The binder covers a largely helical surface of a UspA domain-containing protein from an unclassified Limnohabitans, where exposed hydrophobic side chains lie beside polar and charged ones.

Target sequence: MKYLIAVDGSKASESAVKYAAALFKNMKGENHITVITVQDNSALKMFKKFTPKGAVDDYLREGADTNLAWSVRFLDKADVAHDMAIKFGHPSEQILKEAKAGGFDMIIMGTKGRSGWADTVLGSVAQRVAGASKVPVLLIKP

Starting binder, a 64-residue minibinder: SEEEKAALERKYRRDAAAFIKKAAEFDAARDESDEISEEEVQEALRNTPEGREMMRLYKKLHGA

This is the structural model for those sequences.
């Protein structure tokens, strides 16, 4: 089975990675894990023409590396094989697109993102993914 | 002079990096469904010291 785990550097996304690792460590069979992070470039792409060549792209890549860092280290330490994907655009759209294009069987993500509002039960990205996904979505509380 | 141009380019890169970080912080606070308009772009460029200085240097380096 192929699993897509969405991360954004938040505590909730780290919890999703921990849960997935624990779940799959005890399962037999061929399992494929891709950790995806999406850099929302909506505003920055409109400023890009006024910035030095590569400056926006470098900033977004550094942010993506930061979002992946904890998860990659955790999975490496746990001896869990995985791939990584960095996408740019609206997070919910890119997660759904990758789940379809990569033939993923399940999406795993945290219930909240970096904004982490205490008053909301489910973040907007999680709501959109769960509402539009053609595959099961596993939502992990922080 | 070449030295003056190099100094302007370094300042431009520095000011642009500061603006990009600030703009990304504002963008991170927005819901992903909220589209940014051209007016909002121009307001951000006009209403931040970083945006104003970046644009001044951009015009000087590319419009002169």
């Amino acid at each position: 089975m192929k699993y897509l785990i969405a991360v954004d550097g938040s505590k909730a996304s780290e919890s999703a990675v921990k849960y997935a690792a624990a779940l799959f460590k005890n399962m037999k069979g061929e399992n494929h894990i891709t950790v995806i992070t999406v850099q929302d470039n909506s505003a920055l792409k409109m400023f890009k023409k006024f910035t030095p060549k590569g400056a926006v792209d470098d900033y977004l890549r550094e942010g993506a590396d930061t979002n992946l860092a904890w998860s990659v280290r955790f999975l490496d330490k746990a001896d869990v094989a995985h791939d990584m994907a960095i996408k740019f655009g609206h997070p919910s759209e890119q997660i759904l697109k990758e789940a379809k294009a990569g033939g993923f069987d399940m999406i795993i993500m945290g219930t909240k993102g970096r904004s982490g509002w205490a008053d909301t039960v489910l973040g907007s990205v999680a709501q959109r993914v769960a509402g539009a996904s053609k595959v099961p979505v596993l939502l992990i509380k922080p | 002079s070449e030295e003056e141009k190099a100094a302007l380019e370094r300042k431009y890169r520095r000011d642009a990096a500061a603006f990009i970080k600030k703009a990304a912080e504002f963008d991170a606070a927005r819901d992903e469904s909220d589209e940014i308009s051209e007016e909002e772009v121009q307001e951000a460029l006009r209403n931040t010291p970083e945006g104003r200085e970046m644009m001044r240097l951009y015009k000087k380096l590319h419009g002169a």

The target's L44, M46, F47, F50 and Y59 offer nonpolar surface to the binder's three helices. The loop after the binder's first helix reaches the target's H90, S92, S124 and R128. All structures here are predicted, and effects on binding are computed from them, not measured. Each variant is built from and compared with the reference, the best design so far.

## Variant 1: E32F+S33Y

If E32F+S33Y is introduced into the binder, binding is predicted to weaken, so the starting design remains the reference. Binder E32 forms a salt bridge with target R128 and hydrogen bonds with target S92, while binder S33 hydrogen-bonds to R128. F32 only grazes that arginine, and Y33 rests against it and target H90. Aromatic contact appears to be a poor exchange for these polar bonds.

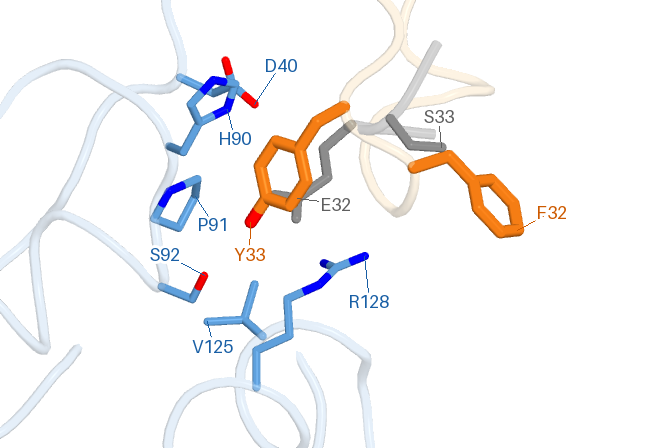
E32F+S33Y near target H90, S92 and R128, with the old binder laid onto the new pose, old side chains gray, new ones orange and target residues blue. Here and below, any dashes link polar atoms that lie close in one sampled model; the text goes by what most predictions agree on, which may be fewer bonds.

## Variant 2: Y12I+E38W

Binding is evaluated for Y12I+E38W, which is predicted to hurt it greatly. No reliable bound arrangement emerges. In the reference, binder Y12 hydrogen-bonds to the backbone of target F50 and lies against target T51 and P52, whereas binder E38 just brushes target M46. Isoleucine cannot make that side-chain bond, though the bulky tryptophan could also be responsible.

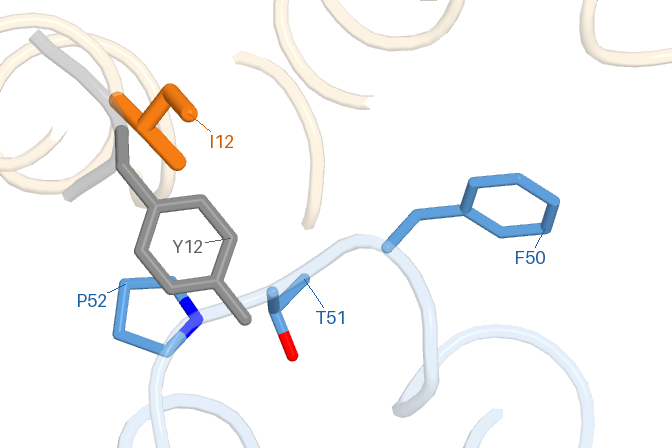
Y12I beside target F50, T51 and P52.

## Variant 3: Y12H+M55L

Edited by Y12H+M55L, the binder is expected to hold the target less strongly. H12 keeps the hydrogen bond to the backbone of target F50, L55 still meets the F50 side chain, and binder A16 gains contact with target T51. The contacts do not explain the loss.

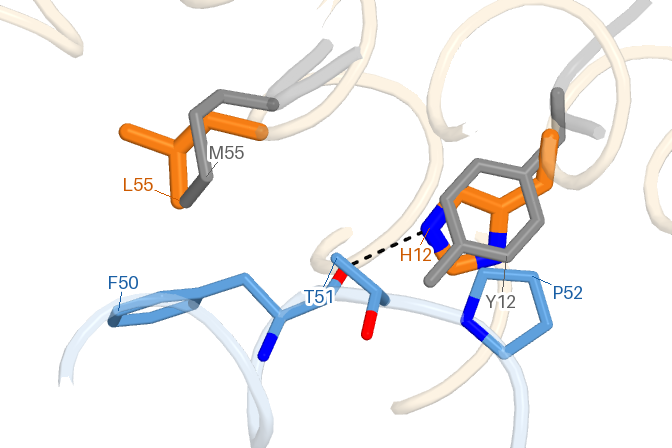
Y12H+M55L beside target F50, T51 and P52.

## Variant 4: E32D+V41A

The predicted outcome of E32D+V41A is a loss of binding. Aspartate keeps glutamate's charge on a shorter side chain, and here D32 loses the bonds to target H90, S92 and R128. In the second helix, A41 retains target F47 but no longer reaches M46. A new salt bridge from binder E38 to target K49 apparently fails to compensate.

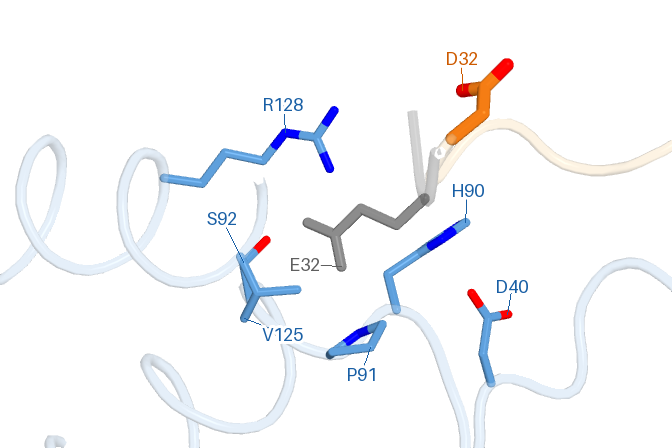
E32D amid target D40, H90, S92 and R128.

## Variant 5: Y12W+K21P+E32D

With Y12W+K21P+E32D introduced, modelled binding weakens. W12 preserves the backbone hydrogen bond to target F50 and adds nonpolar contact with that residue. P21 meets target Y59, but proline lacks the backbone NH that supports a helix and may strain this one. D32 keeps the salt bridge to target R128 but loses S92, and binder D31 loses its bond to target S124. The cost cannot be assigned to one replacement.

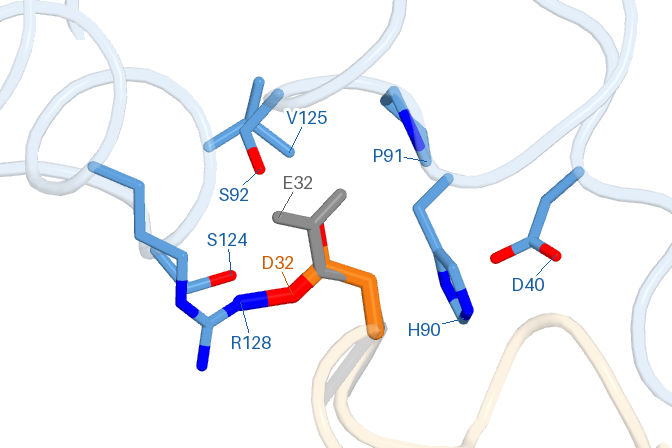
E32D with target H90, S92, S124 and R128.

## Variant 6: F19K+I36M

Evaluation of F19K+I36M predicts great harm to binding. The variant has no dependable placement on the target. In the reference, binder F19 lies against target F47, and binder I36 covers target A43 and M46. Lysine would bring a charge to an aromatic contact, a plausible cause, although the longer, more flexible methionine may also fit poorly.

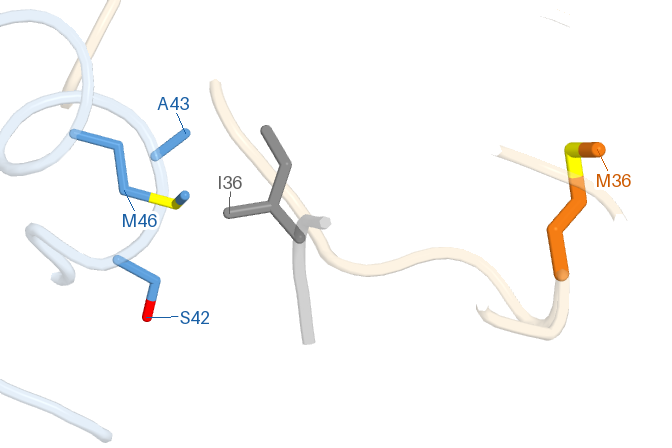
I36M near target S42, A43 and M46, with the variant laid onto the earlier design's pose.

## Variant 7: D31E+Y58N

If the binder is edited by D31E+Y58N, it is predicted to bind far less strongly. Binder D31 bonds to target S124 and R128, but the longer E31 finds no stable partner, and neighboring E32 loses target H90 and P91. In the third helix, N58 gives up the tyrosine's contact with target F50. Disturbing both the polar and the aromatic patch probably outweighs new contacts from binder R13 and V41.

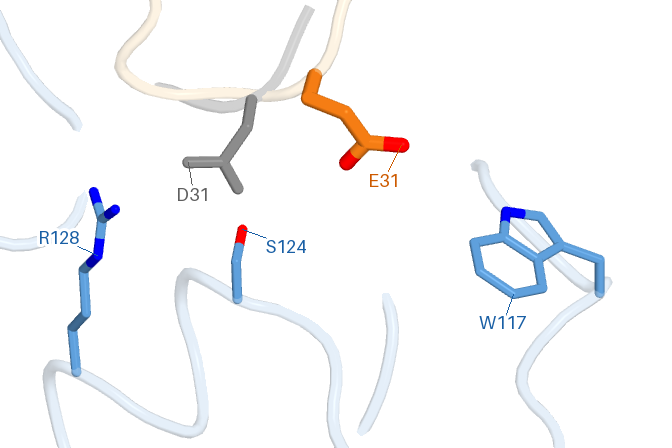
D31E near target W117, S124 and R128.

## Variant 8: R30K+E32D+S33G

The computed outcome of R30K+E32D+S33G is a gain in binding, and this variant becomes the reference. Binder R30 scarcely reaches target A43, whereas K30 forms a salt bridge with target D40. D32 bonds to target S92 and R128, adds backbone hydrogen bonds to S124 and R128, and touches V125, though it sits near the like-charged D40. Binder D27 gains a bond to the backbone of target L44.

These gains accompany the loss of binder D31's bonds and of the bond from position 33 to target R128. E32D also appears in two variants predicted to be weaker, so its setting seems to matter. Glycine's backbone freedom may let the loop settle differently.

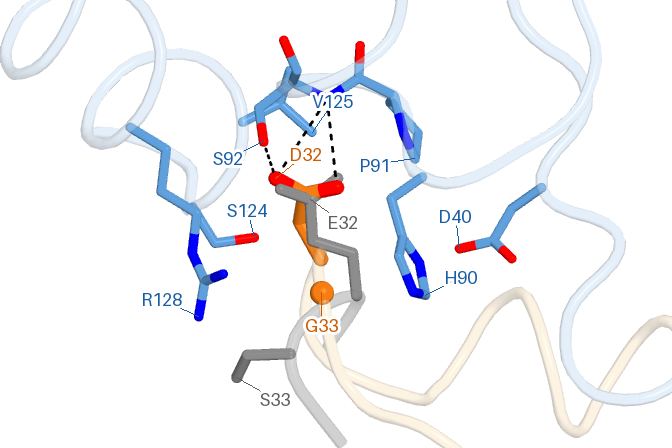
E32D+S33G with target D40, S92, S124, V125 and R128.

## Variant 9: Y12R+I20V+E35I

Introducing Y12R+I20V+E35I is predicted to weaken binding greatly. No trustworthy complex results. The reference's I20 nestles among target L44, T51, A55, V56 and Y59, a hollow that valine may underfill. The variant also removes the binder's aromatic ring at position 12 and the side chain that hydrogen-bonds from position 35 to target H90. Any of these could contribute.

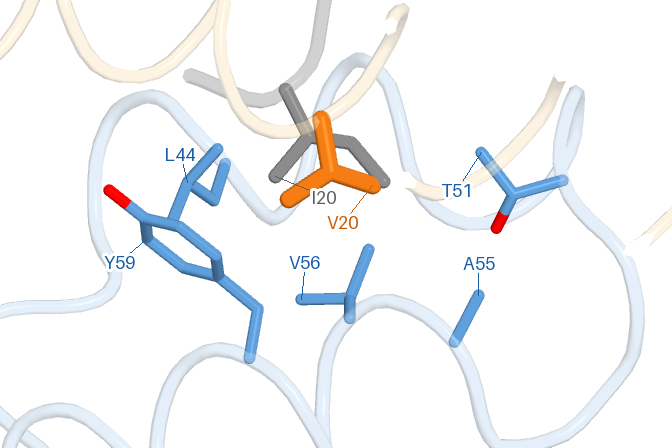
I20V among target L44, T51, A55, V56 and Y59.

## Variant 10: F19A+D34N

Binding is evaluated for F19A+D34N, which hurts it greatly in the model. A19 hardly reaches target F47, which the phenylalanine covered, and N34 loses only faint contacts with target S42 and H90. Binder D27 also loses its bonds to the backbone of target A43 and L44. The missing ring is the likelier cause, though it is not tested alone.

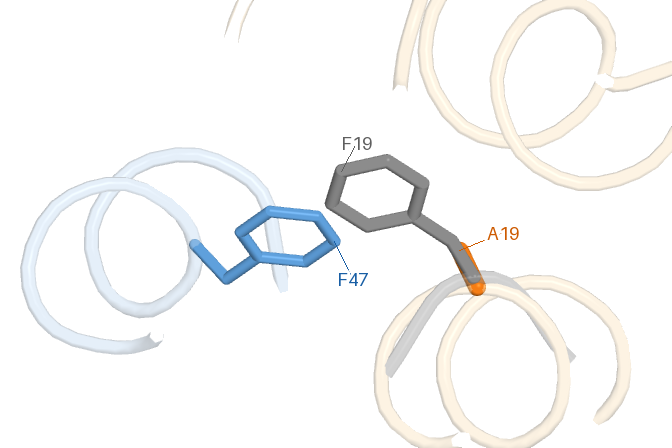
F19A opposite target F47.

## Variant 11: K21E+A44F

Edited by K21E+A44F, the binder is expected to bind about as strongly as before, and the reference stands. E21, like the lysine, only skims target Y59, while F44 meets target F47 as the alanine did. Binder A23 and F26 gain contacts with target L44 and A43, respectively. Both replaced positions seem tolerant, unless their effects cancel.

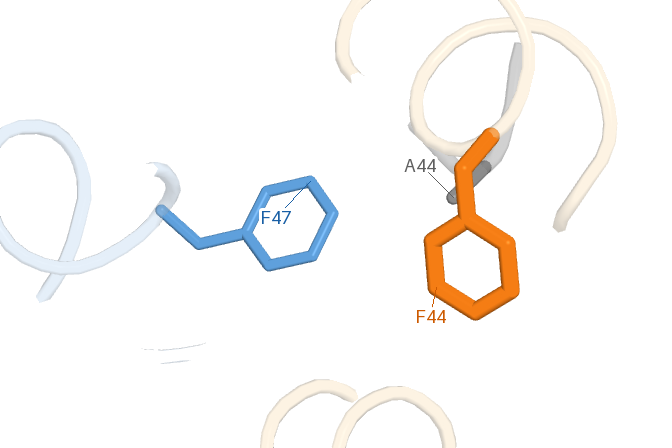
A44F beside target F47.

## Variant 12: A24G+I36V

The predicted outcome of A24G+I36V is a gain in binding, and both replacements enter the reference. G24 gives up most of the alanine's contact with target Y59, while V36 keeps target A43 and M46 and adds S42. Binder A23 now meets target L44, binder D27 meets target D40 and N41, and binder D32 is no longer close to the like-charged D40. Smaller side chains may allow a closer fit, even though glycine usually costs helix stability.

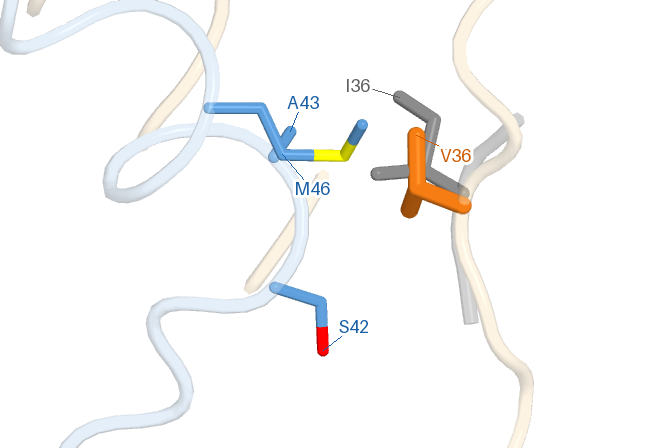
I36V against target S42, A43 and M46.

## Variant 13: Y12W+A44M

If Y12W+A44M is introduced, binding is predicted to improve, making this the new reference. Through its ring NH, W12 can donate the hydrogen bond that tyrosine made to the backbone of target F50, and it keeps target T51 and P52. M44 trades a slight touch on target F47 for one on A43, which binder V41 now also contacts. The broader ring may fit better, but these small changes do not clearly explain the gain, and Y12W also occurs in the less favorable variant 5.

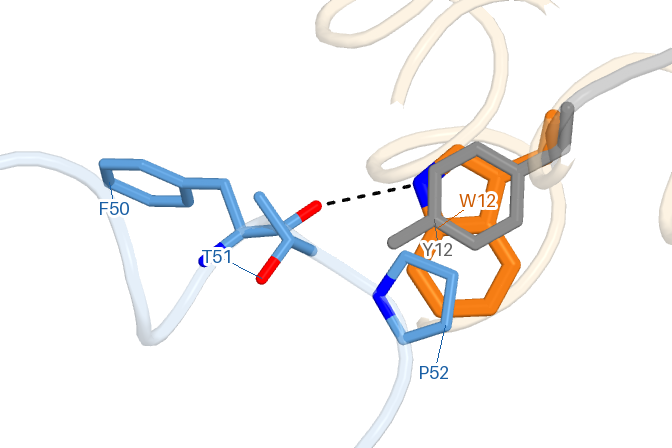
Y12W beside target F50, T51 and P52.

## Variant 14: F19V+K30S

Evaluation of F19V+K30S predicts that it hurts binding greatly. V19 still contacts target F47, with a smaller surface. S30, short and uncharged, loses the lysine's salt bridge to target D40 and hydrogen bond to target S42, and binder D32 loses target S124. A loosened loop and the absent ring probably both matter, despite new contacts between the binder's second helix and target F47.

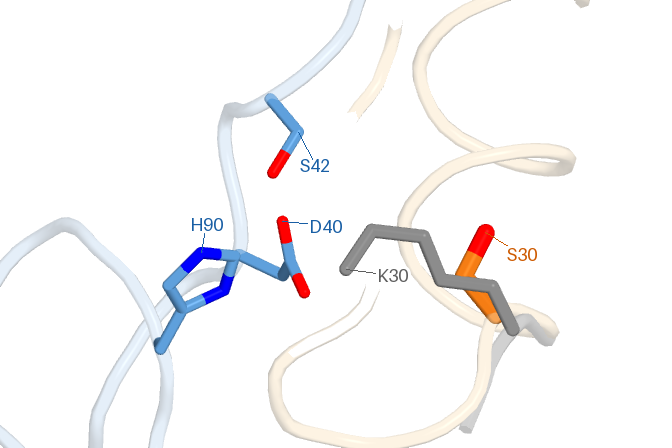
K30S near target D40, S42 and H90.

## Variant 15: K21P+G24A+M55L

If the binder is edited by K21P+G24A+M55L, it is predicted to bind less strongly. P21 and L55 keep their predecessors' contacts with target Y59 and F50, respectively. A24 regains contact with Y59, while binder V41 loses target A43. The contacts say little about the cause. Proline may distort the first helix, or the restored methyl group may hinder a close approach.

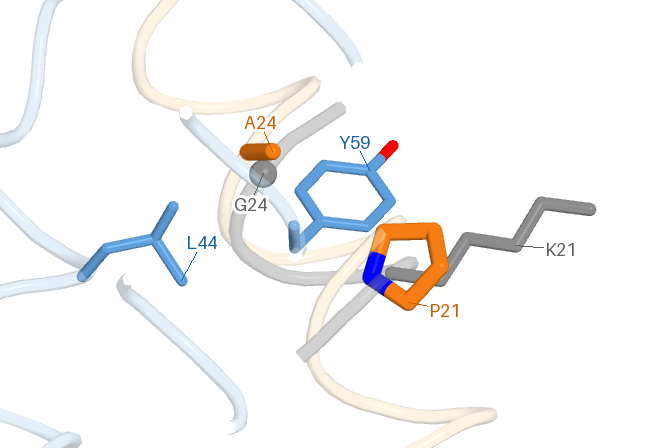
G24A+K21P near target L44 and Y59.

## Variant 16: G24M+D27V

The computed outcome of G24M+D27V is a large loss of binding. M24 reaches target L44 and Y59, but V27 cannot reproduce the aspartate's hydrogen bonds to the backbone of target S42, A43 and L44. A carboxylate suits the free NH groups at the start of a helix, apparently even with target D40 nearby. Binder I20, A23 and F26 also lose contacts, suggesting that the missing bonds or the added bulk displace the binder's helix.

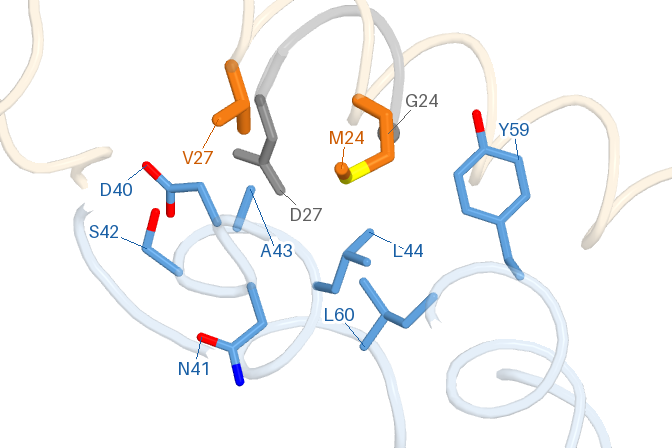
D27V+G24M along target D40 to L44, with Y59 and L60.

## Variant 17: A16M+M55Y

With A16M+M55Y introduced, binding is predicted to weaken greatly. M16 extends the alanine's contact with target P52 to T51 and A55, and Y55 still meets target F50. However, binder W12 loses its backbone hydrogen bond to F50, binder M54 loses T51, and binder V41 loses target A43. The larger side chains may crowd their neighbors out of position.

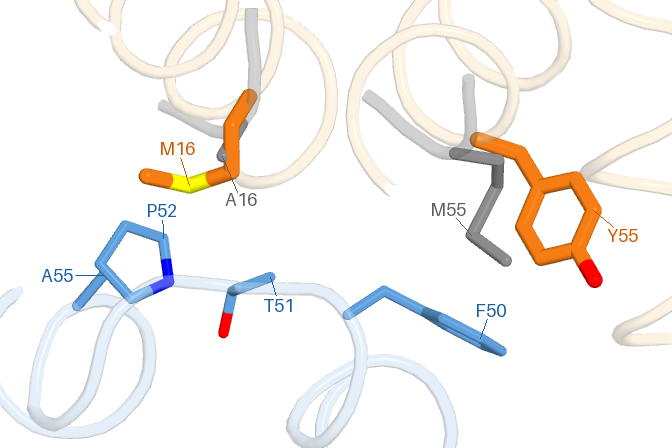
A16M+M55Y around target F50, T51, P52 and A55.

## The resulting design

Variant 13 is the best design overall, predicted to bind far better than the start. It carries Y12W+A24G+R30K+E32D+S33G+I36V+A44M.

Final sequence: SEEEKAALERKWRRDAAAFIKKAGEFDAAKDDGDEVSEEEVQEMLRNTPEGREMMRLYKKLHGA

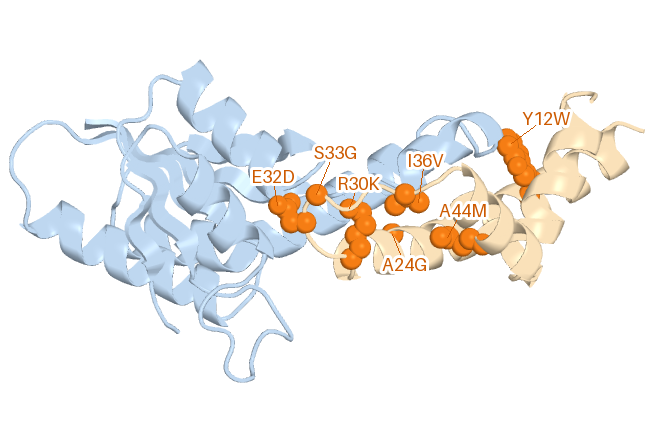
The whole final complex, with the target pale blue, the binder pale orange and side chains that differ from the start as orange spheres.

## What the target wants

Because every variant combines replacements, preferences at single positions remain inferences. On the nonpolar surface, the predictions favor binder F19 against target F47, I20 among target L44, V56 and Y59, and M55 and Y58 against target F50. Position 12 suits a large aromatic side chain that can donate a hydrogen bond to the F50 backbone. Compact side chains suit binder positions 16, 24 and 36, with V41 covering target A43, M46 and F47.

On the polar surface, the predictions favor binder D27 at the backbone of target S42 to L44, K30 opposite target D40, and an acid at 32 engaging target S92 and R128. Aspartate is favored there in the company of K30 and G33.

The predictions argue against replacing binder F19, putting hydrophobic residues at 27 or 32, adding bulk at 16 or 24, and placing proline at 21. Extra contact is a poor bargain on this surface when it comes at the expense of well-placed polar bonds.